# Tuning an antibody Fv against sulfur carrier protein ThiS

The target, ThiS: MNISVNGRPARVDPGTALDALVRTLTAAPSGVAAAVNETVVPRTRWAATTLAEGDRVEVLTAVQGG

The starting Fv: VH: QVQLVQSGAEVKKPGSSVKVSCKASGGSIDIHLMSWVRQAPGQGLEWMGWIRPFLGKTNYAQKFQGRVIITADESSNTAYMELNSLKSEDTAVYYCAKGLLNPGYDDPGEDSYGREIWGQGTMVTVSS VL: DIVLTQTPLSLPVSLGDQASISCRSSQSLLHSNGNTFLHWYLQKPGQSPKLLIYKVSNRASGVPDRFSGSGSGTDFTLKISRVEAEDLGVYFCSQRTQHYPWTFGAGTKLELK

Predicted structure:
Amino acid sequence: MNISVNGRPARVDPGTALDALVRTLTAAPSGVAAAVNETVVPRTRWAATTLAEGDRVEVLTAVQGG
Amino acid sequence: QVQLVQSGAEVKKPGSSVKVSCKASGGSIDIHLMSWVRQAPGQGLEWMGWIRPFLGKTNYAQKFQGRVIITADESSNTAYMELNSLKSEDTAVYYCAKGLLNPGYDDPGEDSYGREIWGQGTMVTVSS
Amino acid sequence: DIVLTQTPLSLPVSLGDQASISCRSSQSLLHSNGNTFLHWYLQKPGQSPKLLIYKVSNRASGVPDRFSGSGSGTDFTLKISRVEAEDLGVYFCSQRTQHYPWTFGAGTKLELK
């Protein structure tokens, strides 16, 4: 399944939820924001937010690392 | 569904190297964490390291630092583990595993654990 | 390294028995995020390991409810209420915390008497 992450093309398994994607990208315990197709997704909804073909995901952290 | 298929068994001499491949089908290695775990005959499991292919980042167990190289080729959807300077103690079945979760988030998703997949294993025998 | 000590190393059973397997960690597996990253795997003869229980007590998809996990901190238990033939094999506990390397217990072989 083809998506973009912070403007970069990425491939994920079909049916991947946003929380799994975020955890692959960062281990930060807090200070992480995520949006799908310009809509901010609250952290409490990440596990229930299933990604779809062509989704544009933005993940922002207060501290870069990893 | 998602499947990991590893390269065939190998017999090696001490001091040589081995490179095991792990090809994914029905899924992607790009964004997902790929781990390597080995099991000596009749023994427990030993984590060797992981790669985050999208980020180009690796983490190796201290025991293998300097001898192990984990790589990924996103275009062929294949991960690789190379172990150098082989010893008889390196005789083991080598597994690749996709989606072993990295700790550090405070709201983990149940769905993430349901996506853990292991390859069939590759026997590497090191004997003189 | 975090050492996971499993007892017993071999557990002979009859089909229908209750089985109980212990895993003790050399240090707390409670993560600063409130999760406890202690997992259980089953490896059947000739197969790769398969995730059975994650985060102490959560059954992976397709795992029968006769399997249950419990514990906290350093002491964890896997129970099988009624052993079936398909449950035979080697059980491993595993930890995946911020403390590298990630480690496994030595395994408990569940086998017929």

The site ran from the ThiS strand around R8–V12, through the D13–G15 loop, to the helix at D19–L25 and nearby R43. CDR-H1 and CDR-H2 met the strand and the helix, while CDR-H3 reached D13, G15, D19, R23 and R43.

H: and L: mark the antibody's heavy and light chains, each numbered sequentially, and unprefixed residues belong to ThiS. Every structure and binding effect here was computed, not measured. Each variant was built on the running best and compared with it.

## Variant 1

H:S28Y/H:D111N was predicted to bind much more tightly. In CDR-H1, tyrosine gave up the serine's hydrogen bond to the R11 backbone but still lay against R11 and V12 and kept its main-chain bond to D13. In CDR-H3, the aspartate had lacked a lasting contact, whereas asparagine hydrogen-bonded to D19 and the A47 backbone. A larger packing surface and one less negative charge near D19 may both have helped. This became the running best.

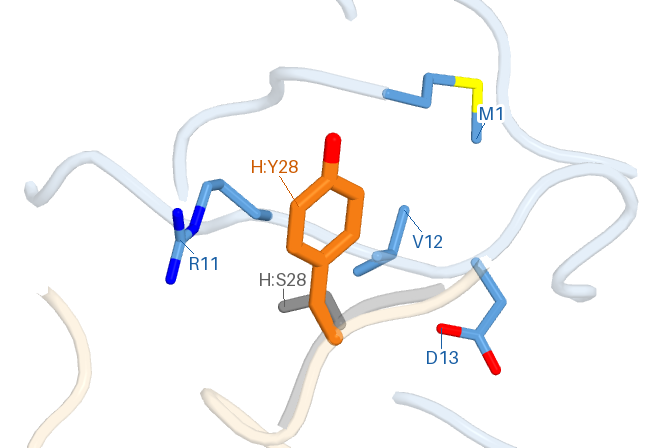
H:S28Y beside M1, R11, V12 and D13, with the old side chain gray, the new one orange and target residues blue. Throughout, dashed lines are the polar contacts of just the one model drawn; some don't hold up in repeat predictions, and the text doesn't count them.

## Variant 2

With H:N102R/H:P108G, both in CDR-H3, predicted affinity rose. The asparagine had not engaged ThiS, but the arginine's main chain hydrogen-bonded to R23. The proline had made such a bond, and its glycine replacement only grazed R23. Although H:D106 lost its salt bridge to R43, the freer loop may have settled better along the helix. Both mutations joined the running best.

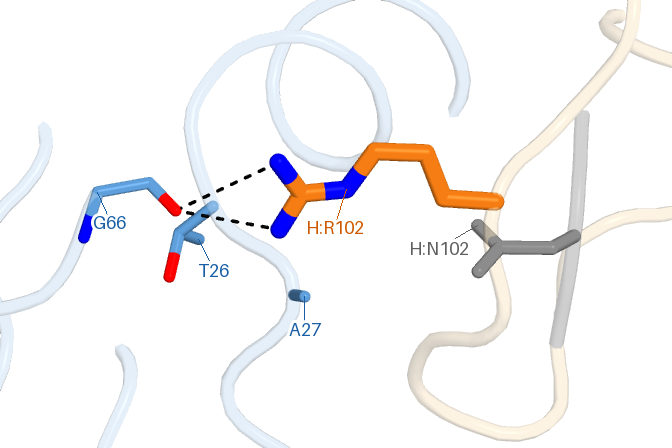
H:N102R with T26, A27 and G66.

## Variant 3

H:D30E/H:G108P was a poorer predicted binder. In CDR-H1, the longer glutamate traded the aspartate's salt bridge with R11 for a bond to its backbone and contact with A10. Proline pressed against R23, but H:N111 lost A17 and D19. Either the missing charge pair or a stiffer CDR-H3 could explain the drop, and neither mutation was kept.

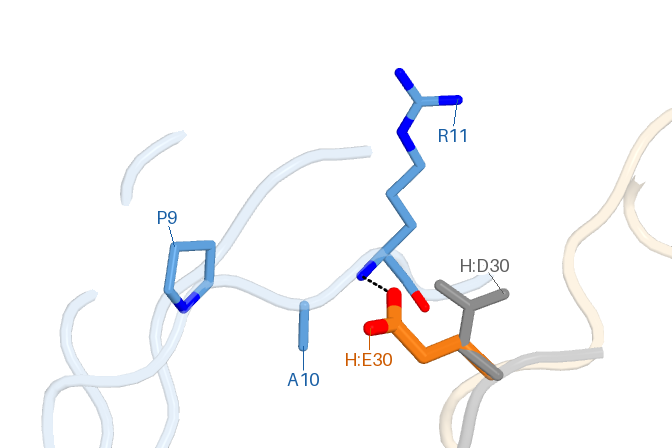
H:D30E with P9, A10 and R11.

## Variant 4

H:L101F/H:R115K, in CDR-H3, was predicted to be tolerated. Leucine had rested against R23, while phenylalanine only brushed R23 and T24. Lysine lost the arginine's hydrogen bonds to the P14 and G15 backbone, and H:R102 gained contact with T26. Those bonds appeared dispensable here, but with no net gain the running best stood.

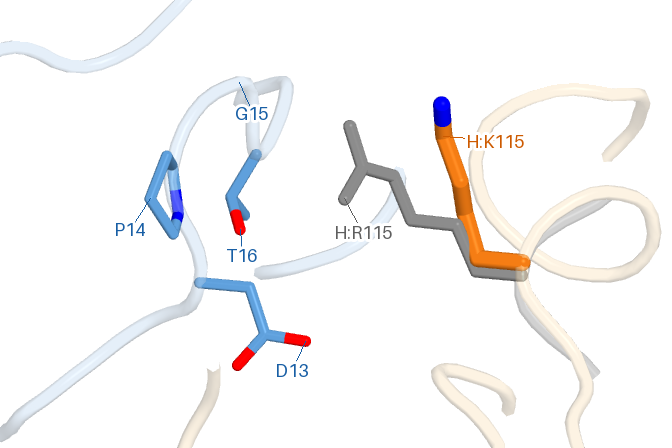
H:R115K with D13, P14, G15 and T16.

## Variant 5

Predicted affinity fell with H:K98F/H:R102M. Two CDR-H3 charges gave way to hydrophobic side chains, and neither newcomer held on to ThiS. The salt bridge from H:K98 to D13 disappeared, as did the main-chain bond from position 102 to R23 and the H:N111 bond to D19. Losing the partner for acidic D13 was one plausible cost. The pair was dropped.

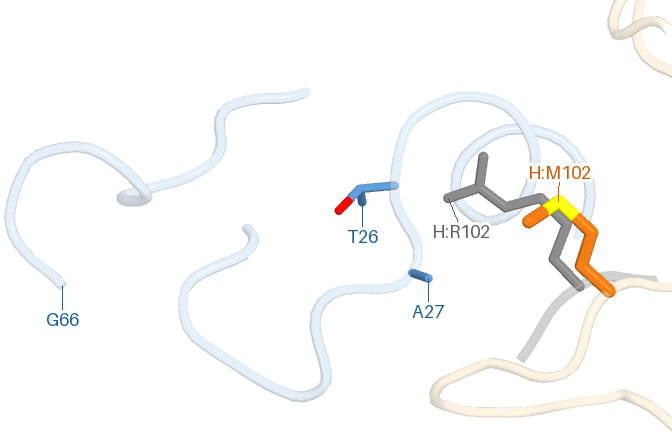
H:R102M with T26, A27 and G66.

## Variant 6

H:Y28K/H:G104L was predicted to weaken binding severely. Tyrosine had covered R11 and V12, and the CDR-H3 glycine had skimmed R23 and A27. The variant could not be placed reliably on ThiS, so its contacts are unknown. Lysine may have been repelled by R11, or leucine may have disturbed a turn that needed glycine. Both were discarded.

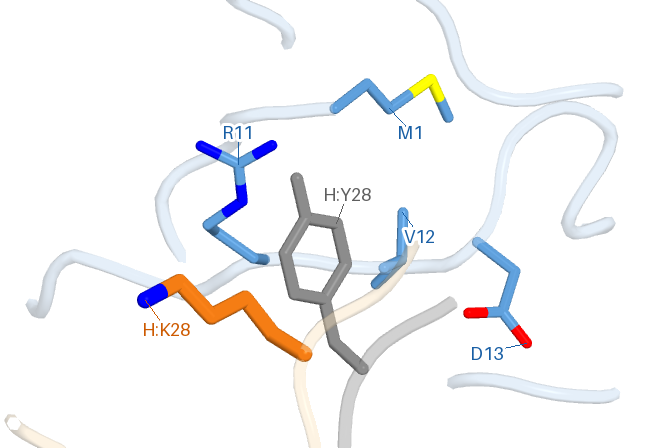
H:Y28K with M1, R11, V12 and D13.

## Variant 7

H:G26L/H:G108P was predicted to bind more weakly. The CDR-H1 glycine had lightly touched P14, and leucine found no partner. Proline again leaned on R23 while H:N111 lost its bond to D19, and H:R52 also released the T24 backbone. The echo of variant 3 suggested that glycine suited position 108 better, though proline was never tested alone. The running best was unchanged.

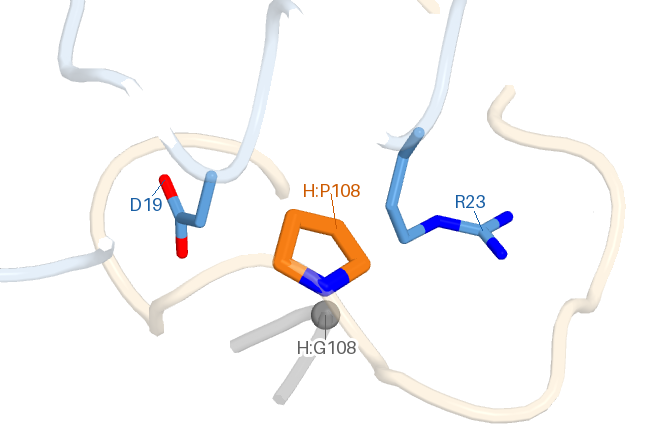
H:G108P with D19 and R23.

## Variant 8

H:Y105H/H:N111F left predicted affinity about level. In CDR-H3, histidine met A27 in place of the tyrosine's V22 and P29. Phenylalanine could not reproduce the asparagine's bonds to D19 and A47, and lay against G15 and T16 instead. That packing, with a new salt bridge from framework H:E74 to R8, may have offset the losses. Neither mutation was adopted.

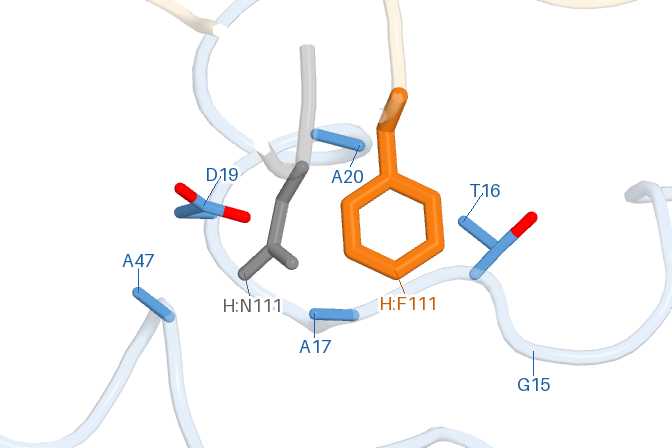
H:N111F with G15, T16, A17, D19, A20 and A47.

## Variant 9

The CDR-H3 pair H:G104Y/H:D107Y was predicted to be damaging. Tyrosine at 104 lost the glycine's light touch on R23 and A27. At 107, where aspartate had grazed D19, R23 and W46, the ring settled against R23 and R43, but H:N111 came away from A17 and D19. The added bulk may have distorted the loop, and an acid probably suited those arginines. The variant was set aside.

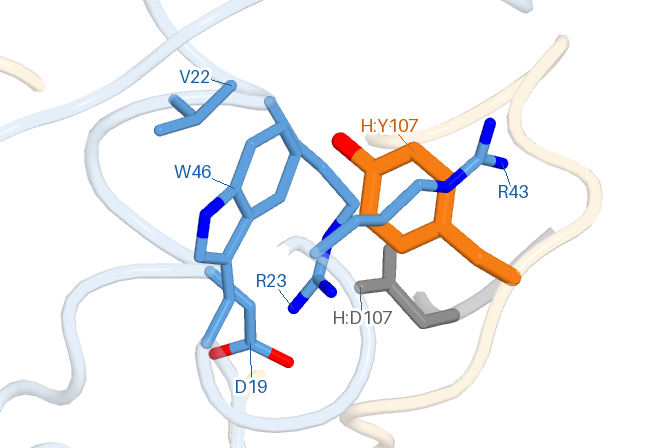
H:D107Y with D19, V22, R23, R43 and W46.

## Variant 10

H:R102S/H:R115L lowered predicted affinity. Replacing these CDR-H3 arginines removed the main-chain bond to R23 and the bonds to the P14 and G15 backbone, with nothing in their place. The Fv shifted on ThiS, and H:N111 lost D19. Since lysine had been tolerated at 115, a long basic side chain there may have mattered more than its particular bonds. Both arginines stayed.

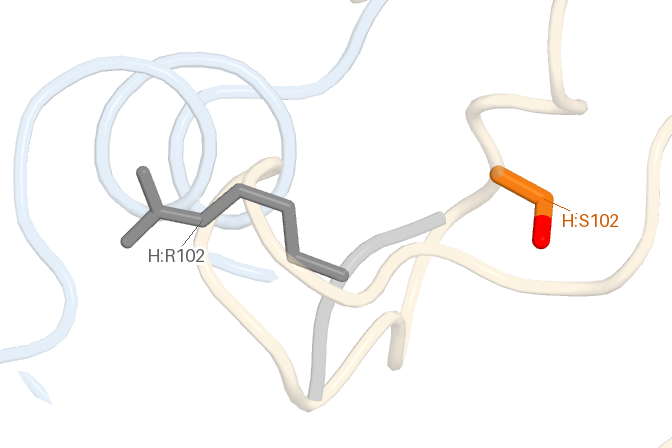
H:R102S, with the old binder laid onto the new pose and no target residue near enough to draw.

## Variant 11

H:R52G/H:K57H, in CDR-H2, made little difference to predicted binding. The arginine had hydrogen-bonded to the backbone of T24 and L25, while glycine merely skimmed T24. Histidine lost the lysine's faint contact with G66. H:N111 also let go of D19, but H:I31 gained a main-chain bond to T24 and H:L55 reached L25, perhaps compensating. The running best was retained.

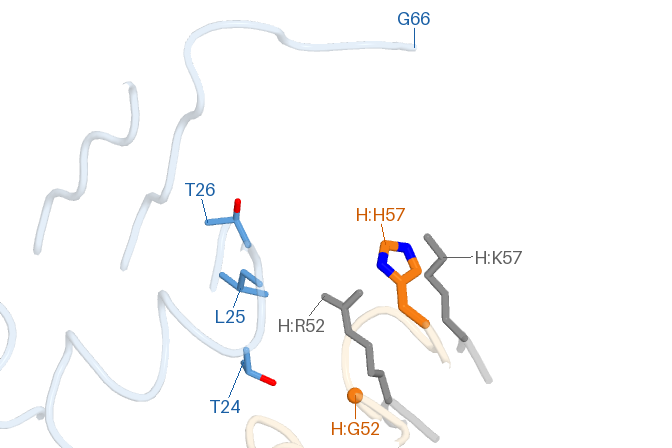
H:R52G/H:K57H with T24, L25, T26 and G66.

## Variant 12

H:F54Y/H:R115S was predicted to weaken binding. The CDR-H2 phenylalanine had nestled among V5, R8, A10 and L25. Tyrosine added a bond to the R8 backbone but lost V5, so its hydroxyl may have fitted this largely nonpolar patch poorly. Serine made none of the arginine's bonds to P14 and G15, and the pose moved, as it had in variant 10. Neither mutation was carried forward.

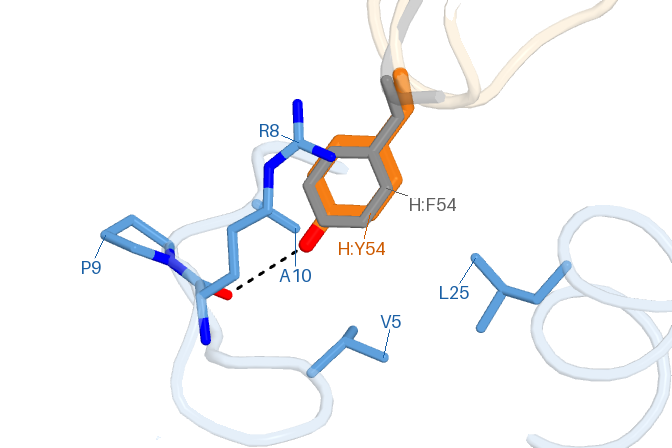
H:F54Y with V5, R8, P9, A10 and L25.

## Variant 13

For H:G104K/H:Y105H, in CDR-H3, predicted affinity went down. Where glycine had only brushed R23, lysine lay against it, bringing like charges together. Histidine kept P29 but lost V22, and H:N111 left A17 and D19. Because H:Y105H had been tolerated in variant 8, suspicion fell on the lysine, through repulsion or simply the loss of glycine. The pair was rejected.

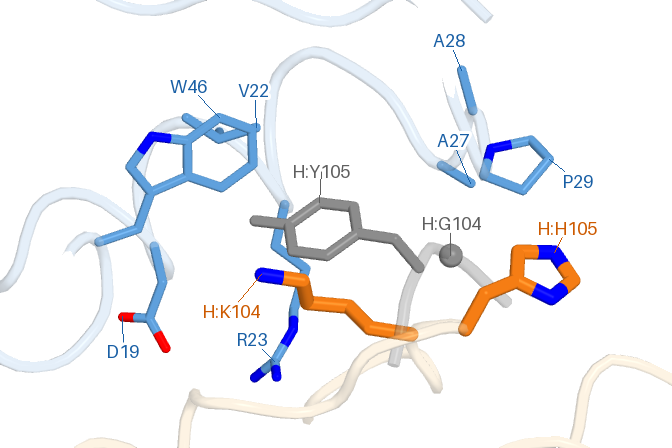
H:G104K/H:Y105H with D19, V22, R23, A27, A28, P29 and W46.

## Variant 14

H:Y28S/H:R102N, which restored two starting residues, was a poorer predicted binder. Serine regained its bond to the R11 backbone and still touched R11 and V12, while asparagine lost the main-chain bond to R23. At least one of the larger side chains therefore seemed to contribute, though the result could not say which. Both remained in the running best.

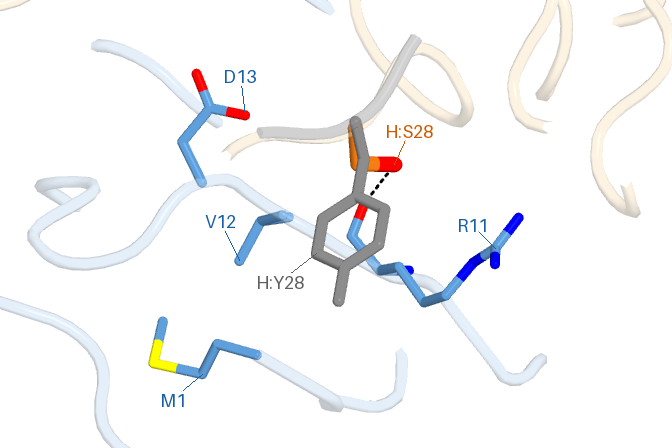
H:Y28S with M1, R11, V12 and D13.

## Variant 15

H:Y28F/H:Y113V was predicted to bind more weakly. Phenylalanine preserved the tyrosine's contacts with R11, V12 and D13. In CDR-H3, valine lost only a glancing contact with R23, yet H:N111 parted from A17 and D19. The contacts at the mutated positions did not explain the drop, although H:Y113 may have supported the loop's shape. Both tyrosines stayed.

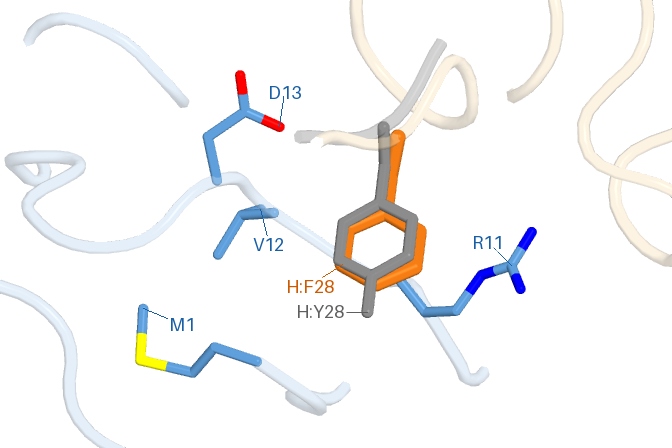
H:Y28F with M1, R11, V12 and D13.

## Variant 16

With H:H32V/H:R52L, predicted affinity rose sharply. The CDR-H1 histidine had rested against T24, and the CDR-H2 arginine had bonded to the T24 and L25 backbone. Both replacements only grazed T24. The gains came nearby, as H:I31 reached V5 and L25 and H:D30 bonded to the R11 backbone. Smaller, nonpolar neighbours may have let the isoleucine sit deeper between strand and helix. The pair became the new running best.

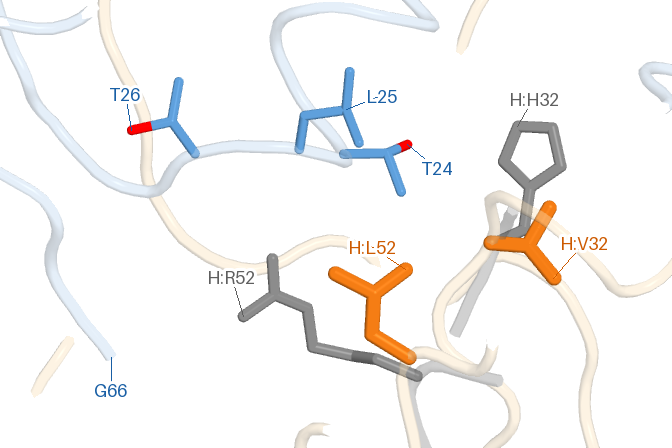
H:H32V/H:R52L with T24, L25, T26 and G66.

## Variant 17

H:Y28R/H:L101I was predicted to be highly damaging. Arginine kept the tyrosine's contacts but put a positive charge beside R11, and in CDR-H3 isoleucine lost the leucine's contact with R23. H:D30 lost its salt bridge and hydrogen bond to R11, and H:I31 left V5. Together with variant 6, this suggested that R11 disfavored a basic neighbour. The running best stood.

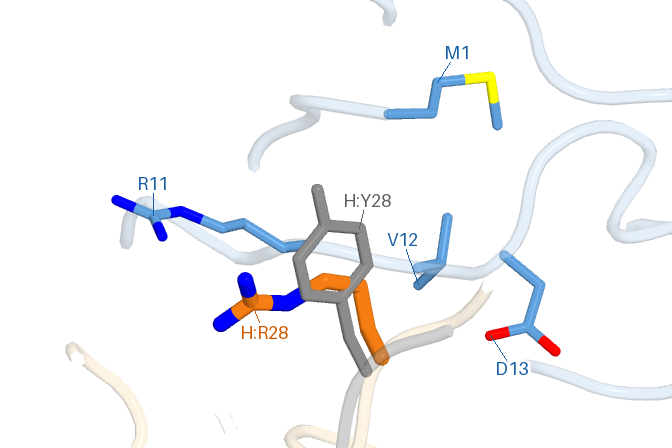
H:Y28R with M1, R11, V12 and D13.

## Variant 18

H:Y28W/H:K98R was predicted to be tolerated, with no clear gain. Tryptophan matched the tyrosine's contacts with R11, V12 and D13, and arginine maintained the salt bridge to D13. H:R115 lost its bonds to P14 and G15. Both swaps conserved the local chemistry, which probably explains the level result, and neither was kept.

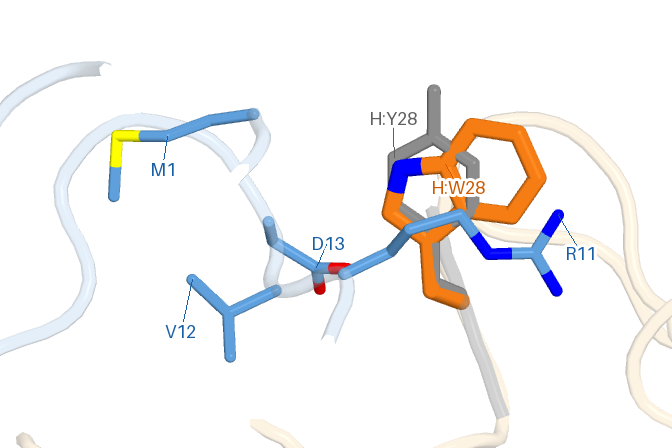
H:Y28W with M1, R11, V12 and D13.

## The final design

The best design overall was variant 16, carrying H:S28Y/H:H32V/H:R52L/H:N102R/H:P108G/H:D111N. It was predicted to bind far more tightly than the starting Fv, with a confidently modelled interface.

Its sequence: VH: QVQLVQSGAEVKKPGSSVKVSCKASGGYIDIVLMSWVRQAPGQGLEWMGWILPFLGKTNYAQKFQGRVIITADESSNTAYMELNSLKSEDTAVYYCAKGLLRPGYDDGGENSYGREIWGQGTMVTVSS VL: DIVLTQTPLSLPVSLGDQASISCRSSQSLLHSNGNTFLHWYLQKPGQSPKLLIYKVSNRASGVPDRFSGSGSGTDFTLKISRVEAEDLGVYFCSQRTQHYPWTFGAGTKLELK

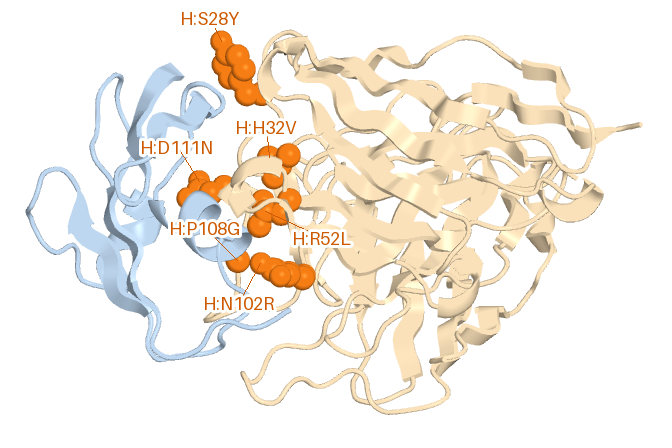
The final complex, with ThiS pale blue, the Fv pale orange and side chains that differ from the start as orange spheres.

## What ThiS wants from a binder

Mutations came in pairs, so preferences at single positions are inferences. Along the strand, the predictions favored tyrosine or tryptophan at H:28 against R11 and V12, aspartate at H:30 for R11, and a basic residue at H:98 for D13. Between strand and helix they favored hydrophobic H:I31 and H:F54 around V5 and A10, with the nonpolar H:V32/H:L52 pair alongside.

Along the helix, they favored arginine at H:102, which finally bonded to the T24 backbone and touched A27 and G66. H:L101, H:Y105 and acidic H:D106 surrounded R23, and glycine was preferred at H:104 and H:108. Neutral H:N111 suited D19, though its bond was not essential, and H:115 did best with arginine or lysine.

The predictions argued against a positive charge at H:28 beside R11, large side chains at H:104, proline at H:108, and removing the charge that paired with D13. Extra hydrogen bonds alone were a poor guide, since both large predicted gains gave up some to the target's backbone.